The target is a bacterial WYL domain-containing protein.

Target sequence: MDTQITDHFADLIALAQTTFEQVDYVTDITPKRAILRFNAKYGSCRVFVTELFSDGLRKYRYYVLRGDWVEAGFDNSPDARAIRLKSGKIGKEHAGEQIPHLHQEDKSKLSLTEEMSFAAFVDWVTANIQPMTH

Starting minibinder sequence: SREEAKREFREVIRGFIERNLREAETPEEILEGLLDVVENVHNFLADPDTKEFMRENGISREEALRELRRLIRERLPNFTDWDRLKIDQ

Co-folded model of the target and the binder:
């Protein structure tokens, strides 16, 4: 777990540093969990990333904000609306289920996605978000 | 039954609490997880099927939010930052 996760976090940070500016990150690796958090600048946007590994599960949040406005958020954290879309209802058997999804339009729009990698997120951001230097 | 309906309702809320707090270790992570729980419960209560279920079984929004607070306290008996959660909004 430690060596593979350490290499994964290093690769993620390297890609972030070639794509974004002002990358500020922290990592914490223990026997029970490993977490990477960072934030960065992409033109007029801020990028916030979390990757967490625990109990053989991977949790991620990849967000792009312009000010307080969420331009996009790729996420697999439990989300009641994602559960509704995937399962047709929000019942006890699905509550807290991790379902890959995308938030857009300041989280007013939600769609289901495949599981995202950070590299896929970087590709998406560079293709879909126009950085503004002014 | 009404009792069975209330039990299912409680288990949905408990599921969000358990899953969002499972990996939380620091006070900051706990607060972040609880904010996610509150957001998800608010979205759950706003879902049209949930509203109909609540109406059919005599469960008010106020009663549901009291149950959320009770379940958070059960899970985190030392938690004190209640005003930061904005549960009643």
């Amino acid at each position: 777990m430690d060596t593979q996760i350490t290499d994964h976090f290093a690769d993620l940070i390297a890609l972030a540093q070639t794509t974004f500016e002002q990358v500020d990150y922290v990592t914490d690796i223990t026997p029970k969990r490993a977490i990477l958090r960072f934030n960065a600048k992409y033109g007029s946007c801020r990028v916030f990333v979390t990757e967490l590994f625990s109990d053989g599960l991977r949790k991620y949040r990849y967000y792009v904000l312009r000010g307080d406005w969420v331009e996009a958020g790729f996420d697999n954290s439990p989300d009641a609306r994602a559960i509704r879309l995937k399962s047709g209802k929000i019942g006890k058997e699905h509550a807290g289920e991790q379902i890959p999804h995308l938030h857009q339009e300041d989280k007013s729009k939600l769609s289901l996605t495949e599981e995202m990698s950070f590299a896929a997120f970087v590709d998406w951001v560079t293709a879909n978000i126009q950085p503004m230097t002014h | 039954s009404r009792e069975e309906a209330k039990r299912e309702f409680r288990e949905v809320i408990r599921g969000f609490i358990e899953r969002n707090l499972r990996e939380a270790e620091t006070p900051e992570e706990i607060l972040e997880g609880l904010l996610d729980v509150v957001e998800n419960v608010h979205n759950f209560l706003a879902d049209p099927d949930t509203k109909e279920f609540m109406r059919e079984n005599g469960i008010s929004r106020e009663e549901a939010l009291r149950e959320l607070r009770r379940l958070i306290r059960e899970r985190l008996p030392n938690f004190t930052d209640w005003d930061r959660l904005k549960i009643d909004q």

All structures and binding changes described here are predictions from a computational model, not measurements.

## Mutant 1: F44I

F44, in the binder's second helix, rests against the target's I90. With F44I present, the binder's hold on the target is predicted to tighten. Isoleucine keeps that contact and adds target A80, so a compact, branched side chain may fit this nonpolar patch better than a flat ring. This mutant becomes the parent sequence, the base for further changes.

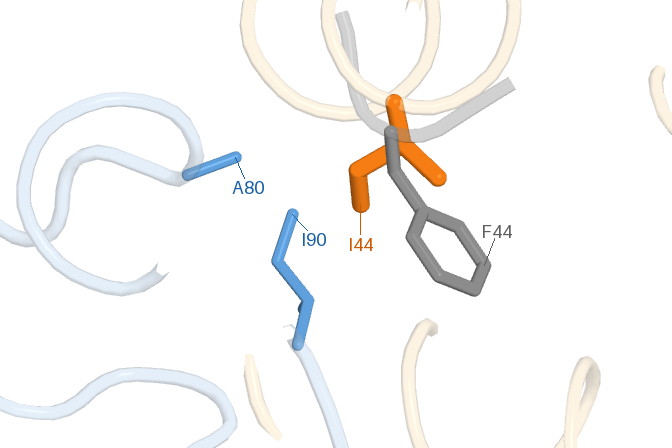
F44I beside target A80 and I90, with the old side chain in gray, the new one in orange and target residues in blue. Dashes in these pictures mark polar contacts in a single prediction; the discussion ignores those that don't recur across predictions.

## Mutant 2: E23F

E23, in the loop after the binder's first helix, touches target R33, L52 and S54 and forms a salt bridge with K59. The predicted outcome of E23F is a less stable complex. The ring lies against target L52, S54 and L57, and a backbone hydrogen bond forms to R33, but these may not repay the lost salt bridge. The parent sequence stays as it is.

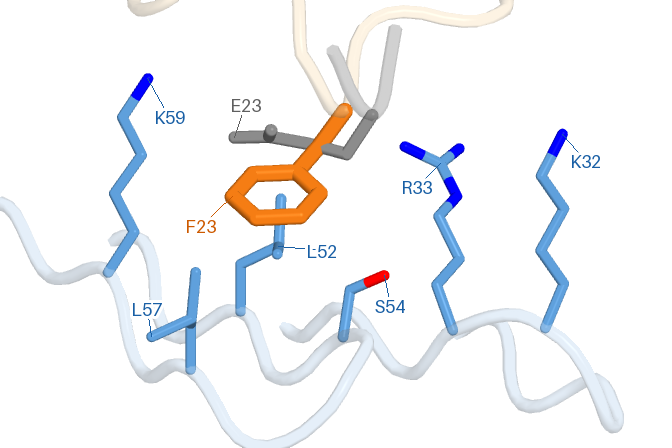
E23F with target R33, L52, S54, L57 and K59.

## Mutant 3: F16Y

F16, in the binder's first helix, nestles among target P78, A80, I83, A95 and G96. Relative to the parent sequence, F16Y weakens the modelled association. Tyrosine touches the same residues, so the likely cost is its hydroxyl, a polar group in largely nonpolar surroundings. F16 stays.

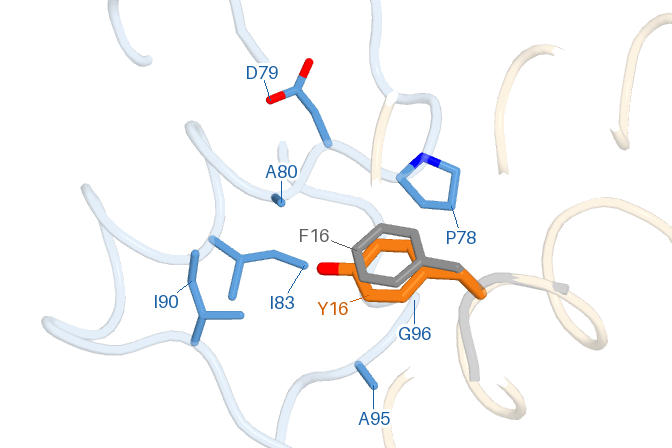
F16Y among target P78, A80, I83, A95 and G96.

## Mutant 4: E25W

The binder's loop residue E25 hydrogen-bonds to target T30 and lies along K32 and R33. Computed binding for E25W is about the same. Tryptophan gives up T30 but still meets the other two target residues, and its broad ring may make up for the lost polar contact. The change is not kept.

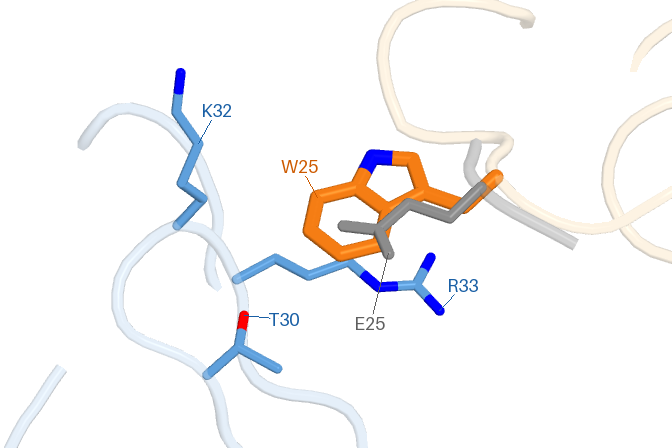
E25W near target T30, K32 and R33.

## Mutant 5: E23N

Binder E23 still pairs with target K59 and touches R33, L52 and S54. With E23N in place, the binder's hold is expected to loosen. Asparagine hydrogen-bonds to target S54, and a backbone bond to R33 appears, but the L52 contact and K59 salt bridge go. As with E23F, removing the charge seems costly in this parent sequence, which remains unchanged.

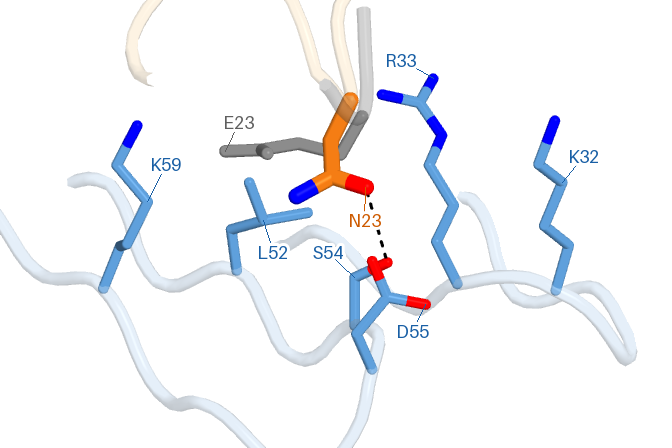
E23N with target R33, L52, S54 and K59.

## Mutant 6: N40H

N40, in the binder's second helix, hydrogen-bonds to the target backbone at P78 and A80 and sits against D79. N40H is predicted to destabilize the complex severely. The histidine cannot be placed reliably, so its contacts are unknown. Backbone hydrogen bonds demand precise geometry, which a bulkier ring probably cannot reproduce. N40 is retained.

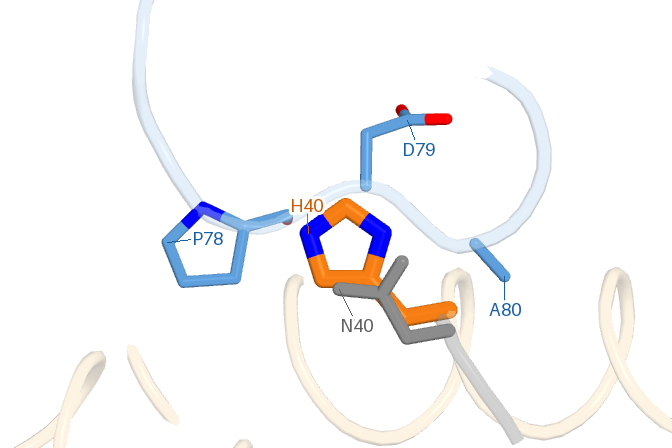
N40H beside target P78, D79 and A80.

## Mutant 7: R19G

R19, in the binder's first helix, leans on target G96. Compared with the parent sequence, R19G strengthens the predicted association. Glycine only grazes target P78 and G96, but the neighboring binder residue N20 gains a hydrogen bond to the P78 backbone, and binder E25 forms a salt bridge with target R33. Removing a long side chain may let the surfaces settle together. R19G joins F44I in the parent sequence.

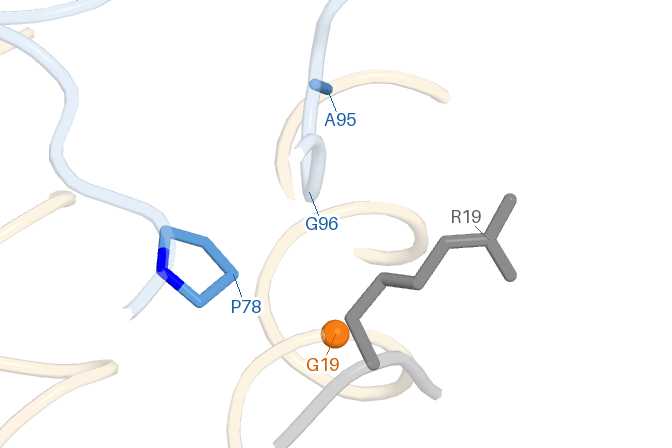
R19G near target P78, A95 and G96.

## Mutant 8: E32H

E32, in the binder's second helix, lies just within reach of target R37 and R61. The computed result for E32H is weaker binding. Histidine only skims R61, and binder N20 loses its bond to target P78. Such faint contacts explain little, though a negative charge near these arginines probably helps even at a distance. E32 stays.

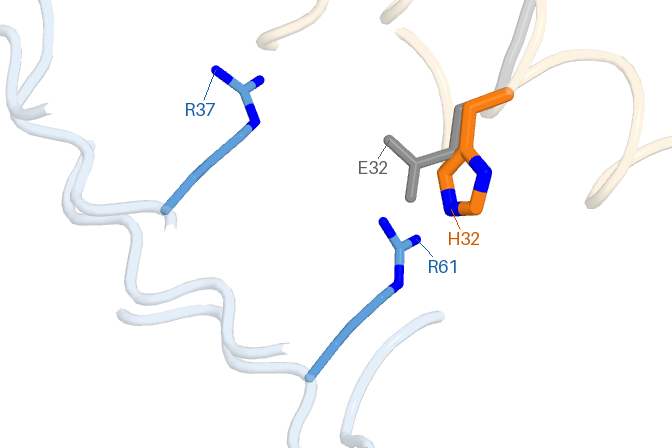
E32H with target R37 and R61.

## Mutant 9: E23F

In the F44I+R19G parent sequence, loop residue E23 touches target L52 and makes a backbone hydrogen bond to R33. Provided E23F is present, the modelled hold on the target tightens. Phenylalanine keeps both contacts and adds target S54, L57 and K59.

Why the reversal from mutant 2? With R19G in place, the glutamate no longer pairs with target K59, so the ring probably adds contact area without sacrificing a salt bridge. The parent sequence becomes F44I+R19G+E23F.

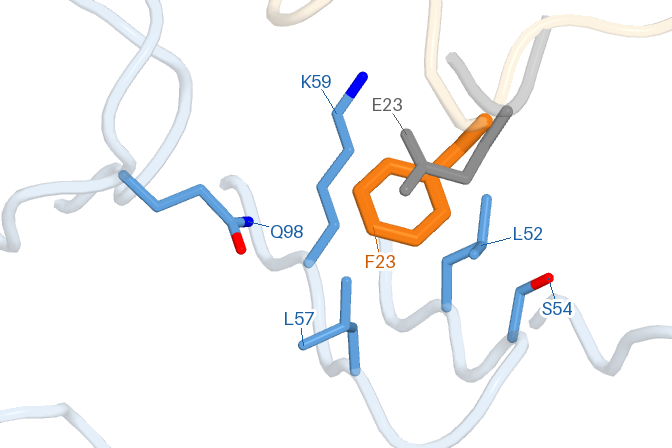
E23F with target L52, S54, L57 and K59.

## Mutant 10: R22G

R22, at the end of the binder's first helix, touches target L57. The modelled outcome of R22G is a less stable complex. Glycine makes no lasting contact with the target. Arginine's hydrocarbon stem probably helps cover the leucine, and glycine may also fray the helix end. The change is dropped.

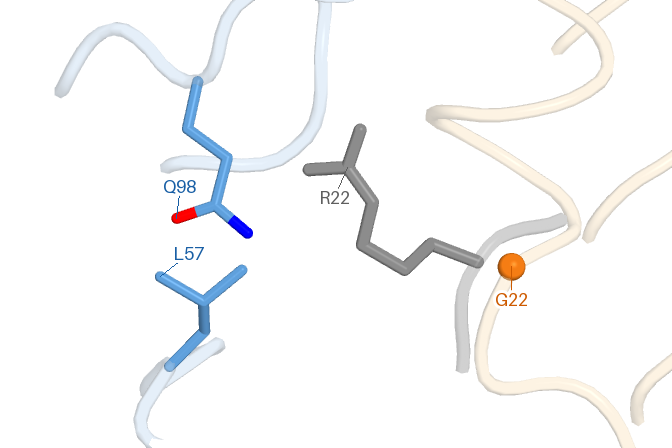
R22G near target L57 and Q98.

## Mutant 11: E29N

E29, in the binder's second helix, forms a salt bridge with target R33. Relative to the parent sequence, E29N greatly weakens the predicted association. Asparagine merely brushes target I35 and R37, while binder N20 and F23 lose their hydrogen bonds to the target. The salt bridge may therefore help align a wider stretch of the interface. E29 stays.

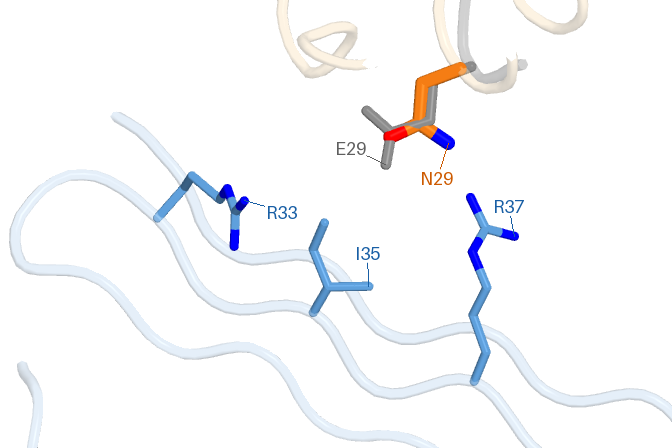
E29N with target R33, I35 and R37.

## Mutant 12: E25G

In the binder's loop, E25 now lies along target R33 and pairs with its charge. Computed binding for E25G is far weaker. Glycine hardly reaches the arginine, binder F16 loses target I90, and binder N20 loses its bond to target P78. Lost side-chain contact and a floppier loop probably both contribute. The change is set aside.

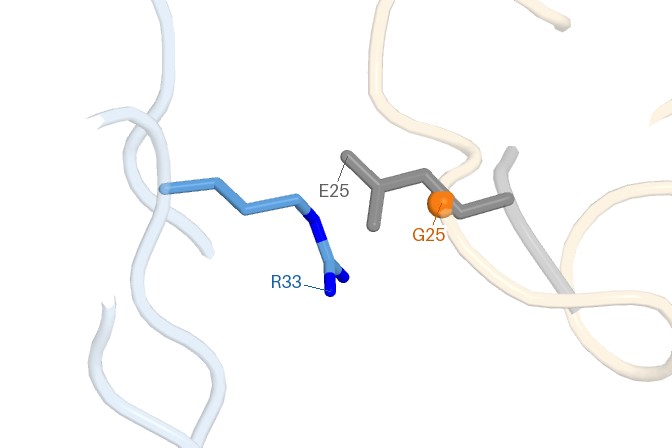
E25G beside target R33.

## Mutant 13: E25A

This mutant replaces the same binder glutamate, salt-bridged to target R33, with alanine. With E25A present, the hold is predicted to loosen, though less than with glycine. Alanine still touches the arginine but cannot pair with its charge. Since tryptophan is tolerated in an earlier parent sequence lacking that salt bridge, side-chain reach may matter alongside charge. E25 is kept.

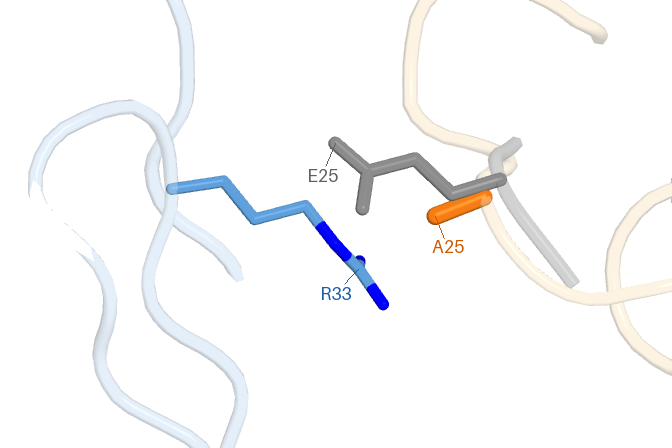
E25A beside target R33.

## Mutant 14: E8Q

E8, in the binder's first helix, touches target K92 and sits near the like-charged E93. E8Q is predicted to leave the complex about as stable as before. Glutamine has no consistent target contact, so relief from repulsion may offset the lost contact with lysine. The parent sequence keeps E8.

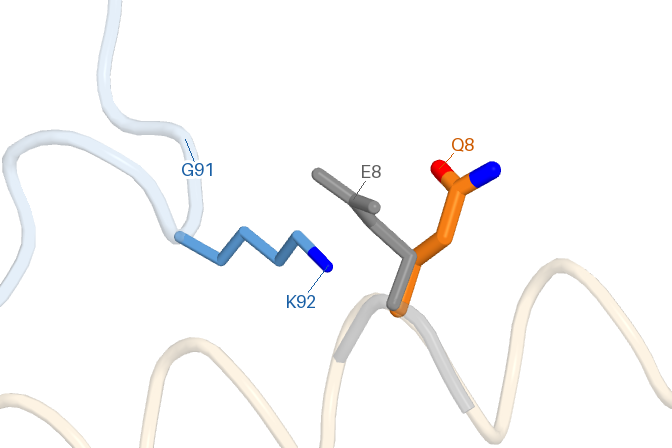
E8Q near target G91 and K92.

## Mutant 15: F16I

From the binder's first helix, F16 now contacts target P78, A80, I83, I90, A95 and G96. Against the parent sequence, F16I sharply weakens the modelled association. Isoleucine reaches only target A95, apparently leaving most of the pocket empty. Together with F16Y, this suggests the site needs a ring that is both large and nonpolar. F16 stays.

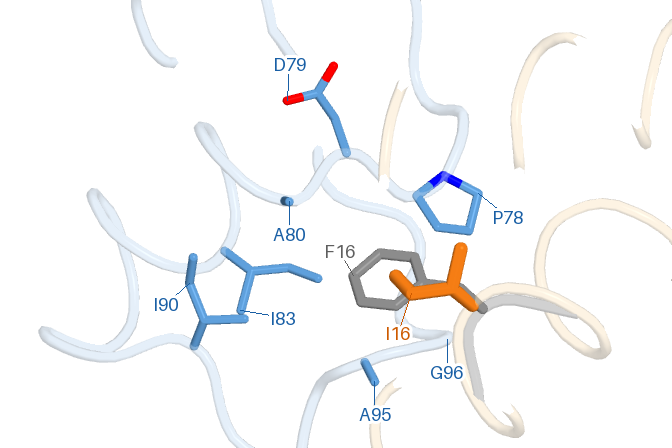
F16I among target P78, A80, I83, I90, A95 and G96.

## Mutant 16: G19F

G19, in the binder's first helix, makes only glancing contact with target P78 and G96. The computed result for G19F is much weaker binding. The ring meets target P78 and Q98, but binder F16 loses target I90 and G96, and binder N20 loses its hydrogen bond. Like the original arginine, phenylalanine probably props the surfaces apart. G19 stays.

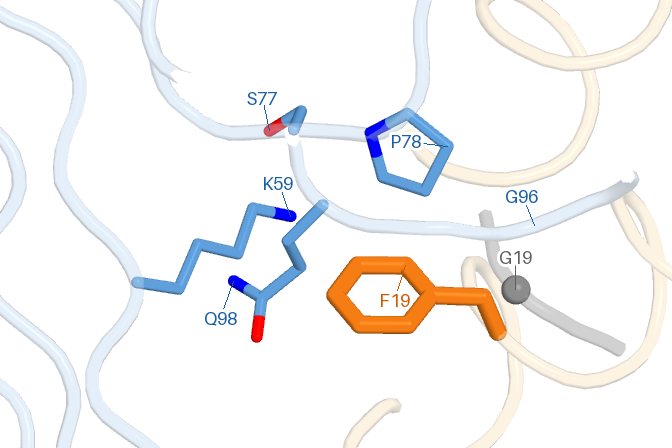
G19F with target P78, G96 and Q98.

## What the predictions favor

The best design carries F44I+R19G+E23F and is predicted to bind far better than the start.

Its sequence: SREEAKREFREVIRGFIEGNLRFAETPEEILEGLLDVVENVHNILADPDTKEFMRENGISREEALRELRRLIRERLPNFTDWDRLKIDQ

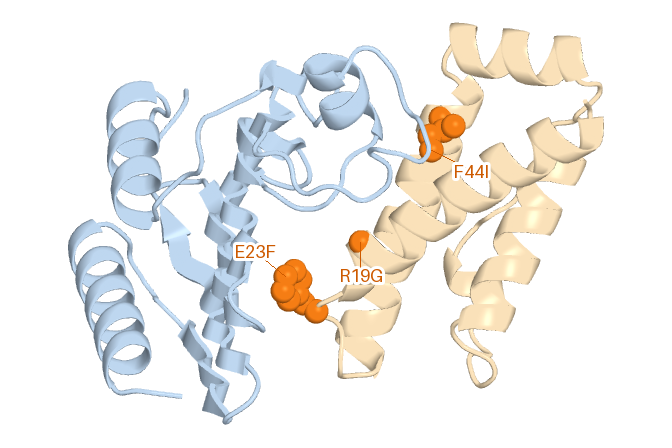
The whole complex, with the target in pale blue, the binder in pale orange and the changes F44I+R19G+E23F as orange spheres.

The predictions favor a closely fitted nonpolar center. Binder position 16 needs phenylalanine for the pocket around target P78, I83 and A95, while isoleucine at 44 covers target A80 and I90. Nearby, asparagine at binder position 40 bonds to the target backbone, and glycine at 19 appears to leave room for binder N20 to do the same. With that glycine present, phenylalanine at 23 is favored against target L52 and L57, with binder R22 alongside.

Facing the target's R33, R37 and R61, the model prefers acidic side chains, especially binder E29 and also E32. Binder position 25 seems to need enough length to lie along target R33, whereas position 8 tolerates losing its charge.

The changes to avoid in the binder are bulk at 19, tyrosine or isoleucine at 16, histidine at 40, loss of charge at 29 or 32, and trimming the side chain at 22 or 25. As E23F shows, a preference can depend on its neighbors, so each is best judged in the sequence that will carry it.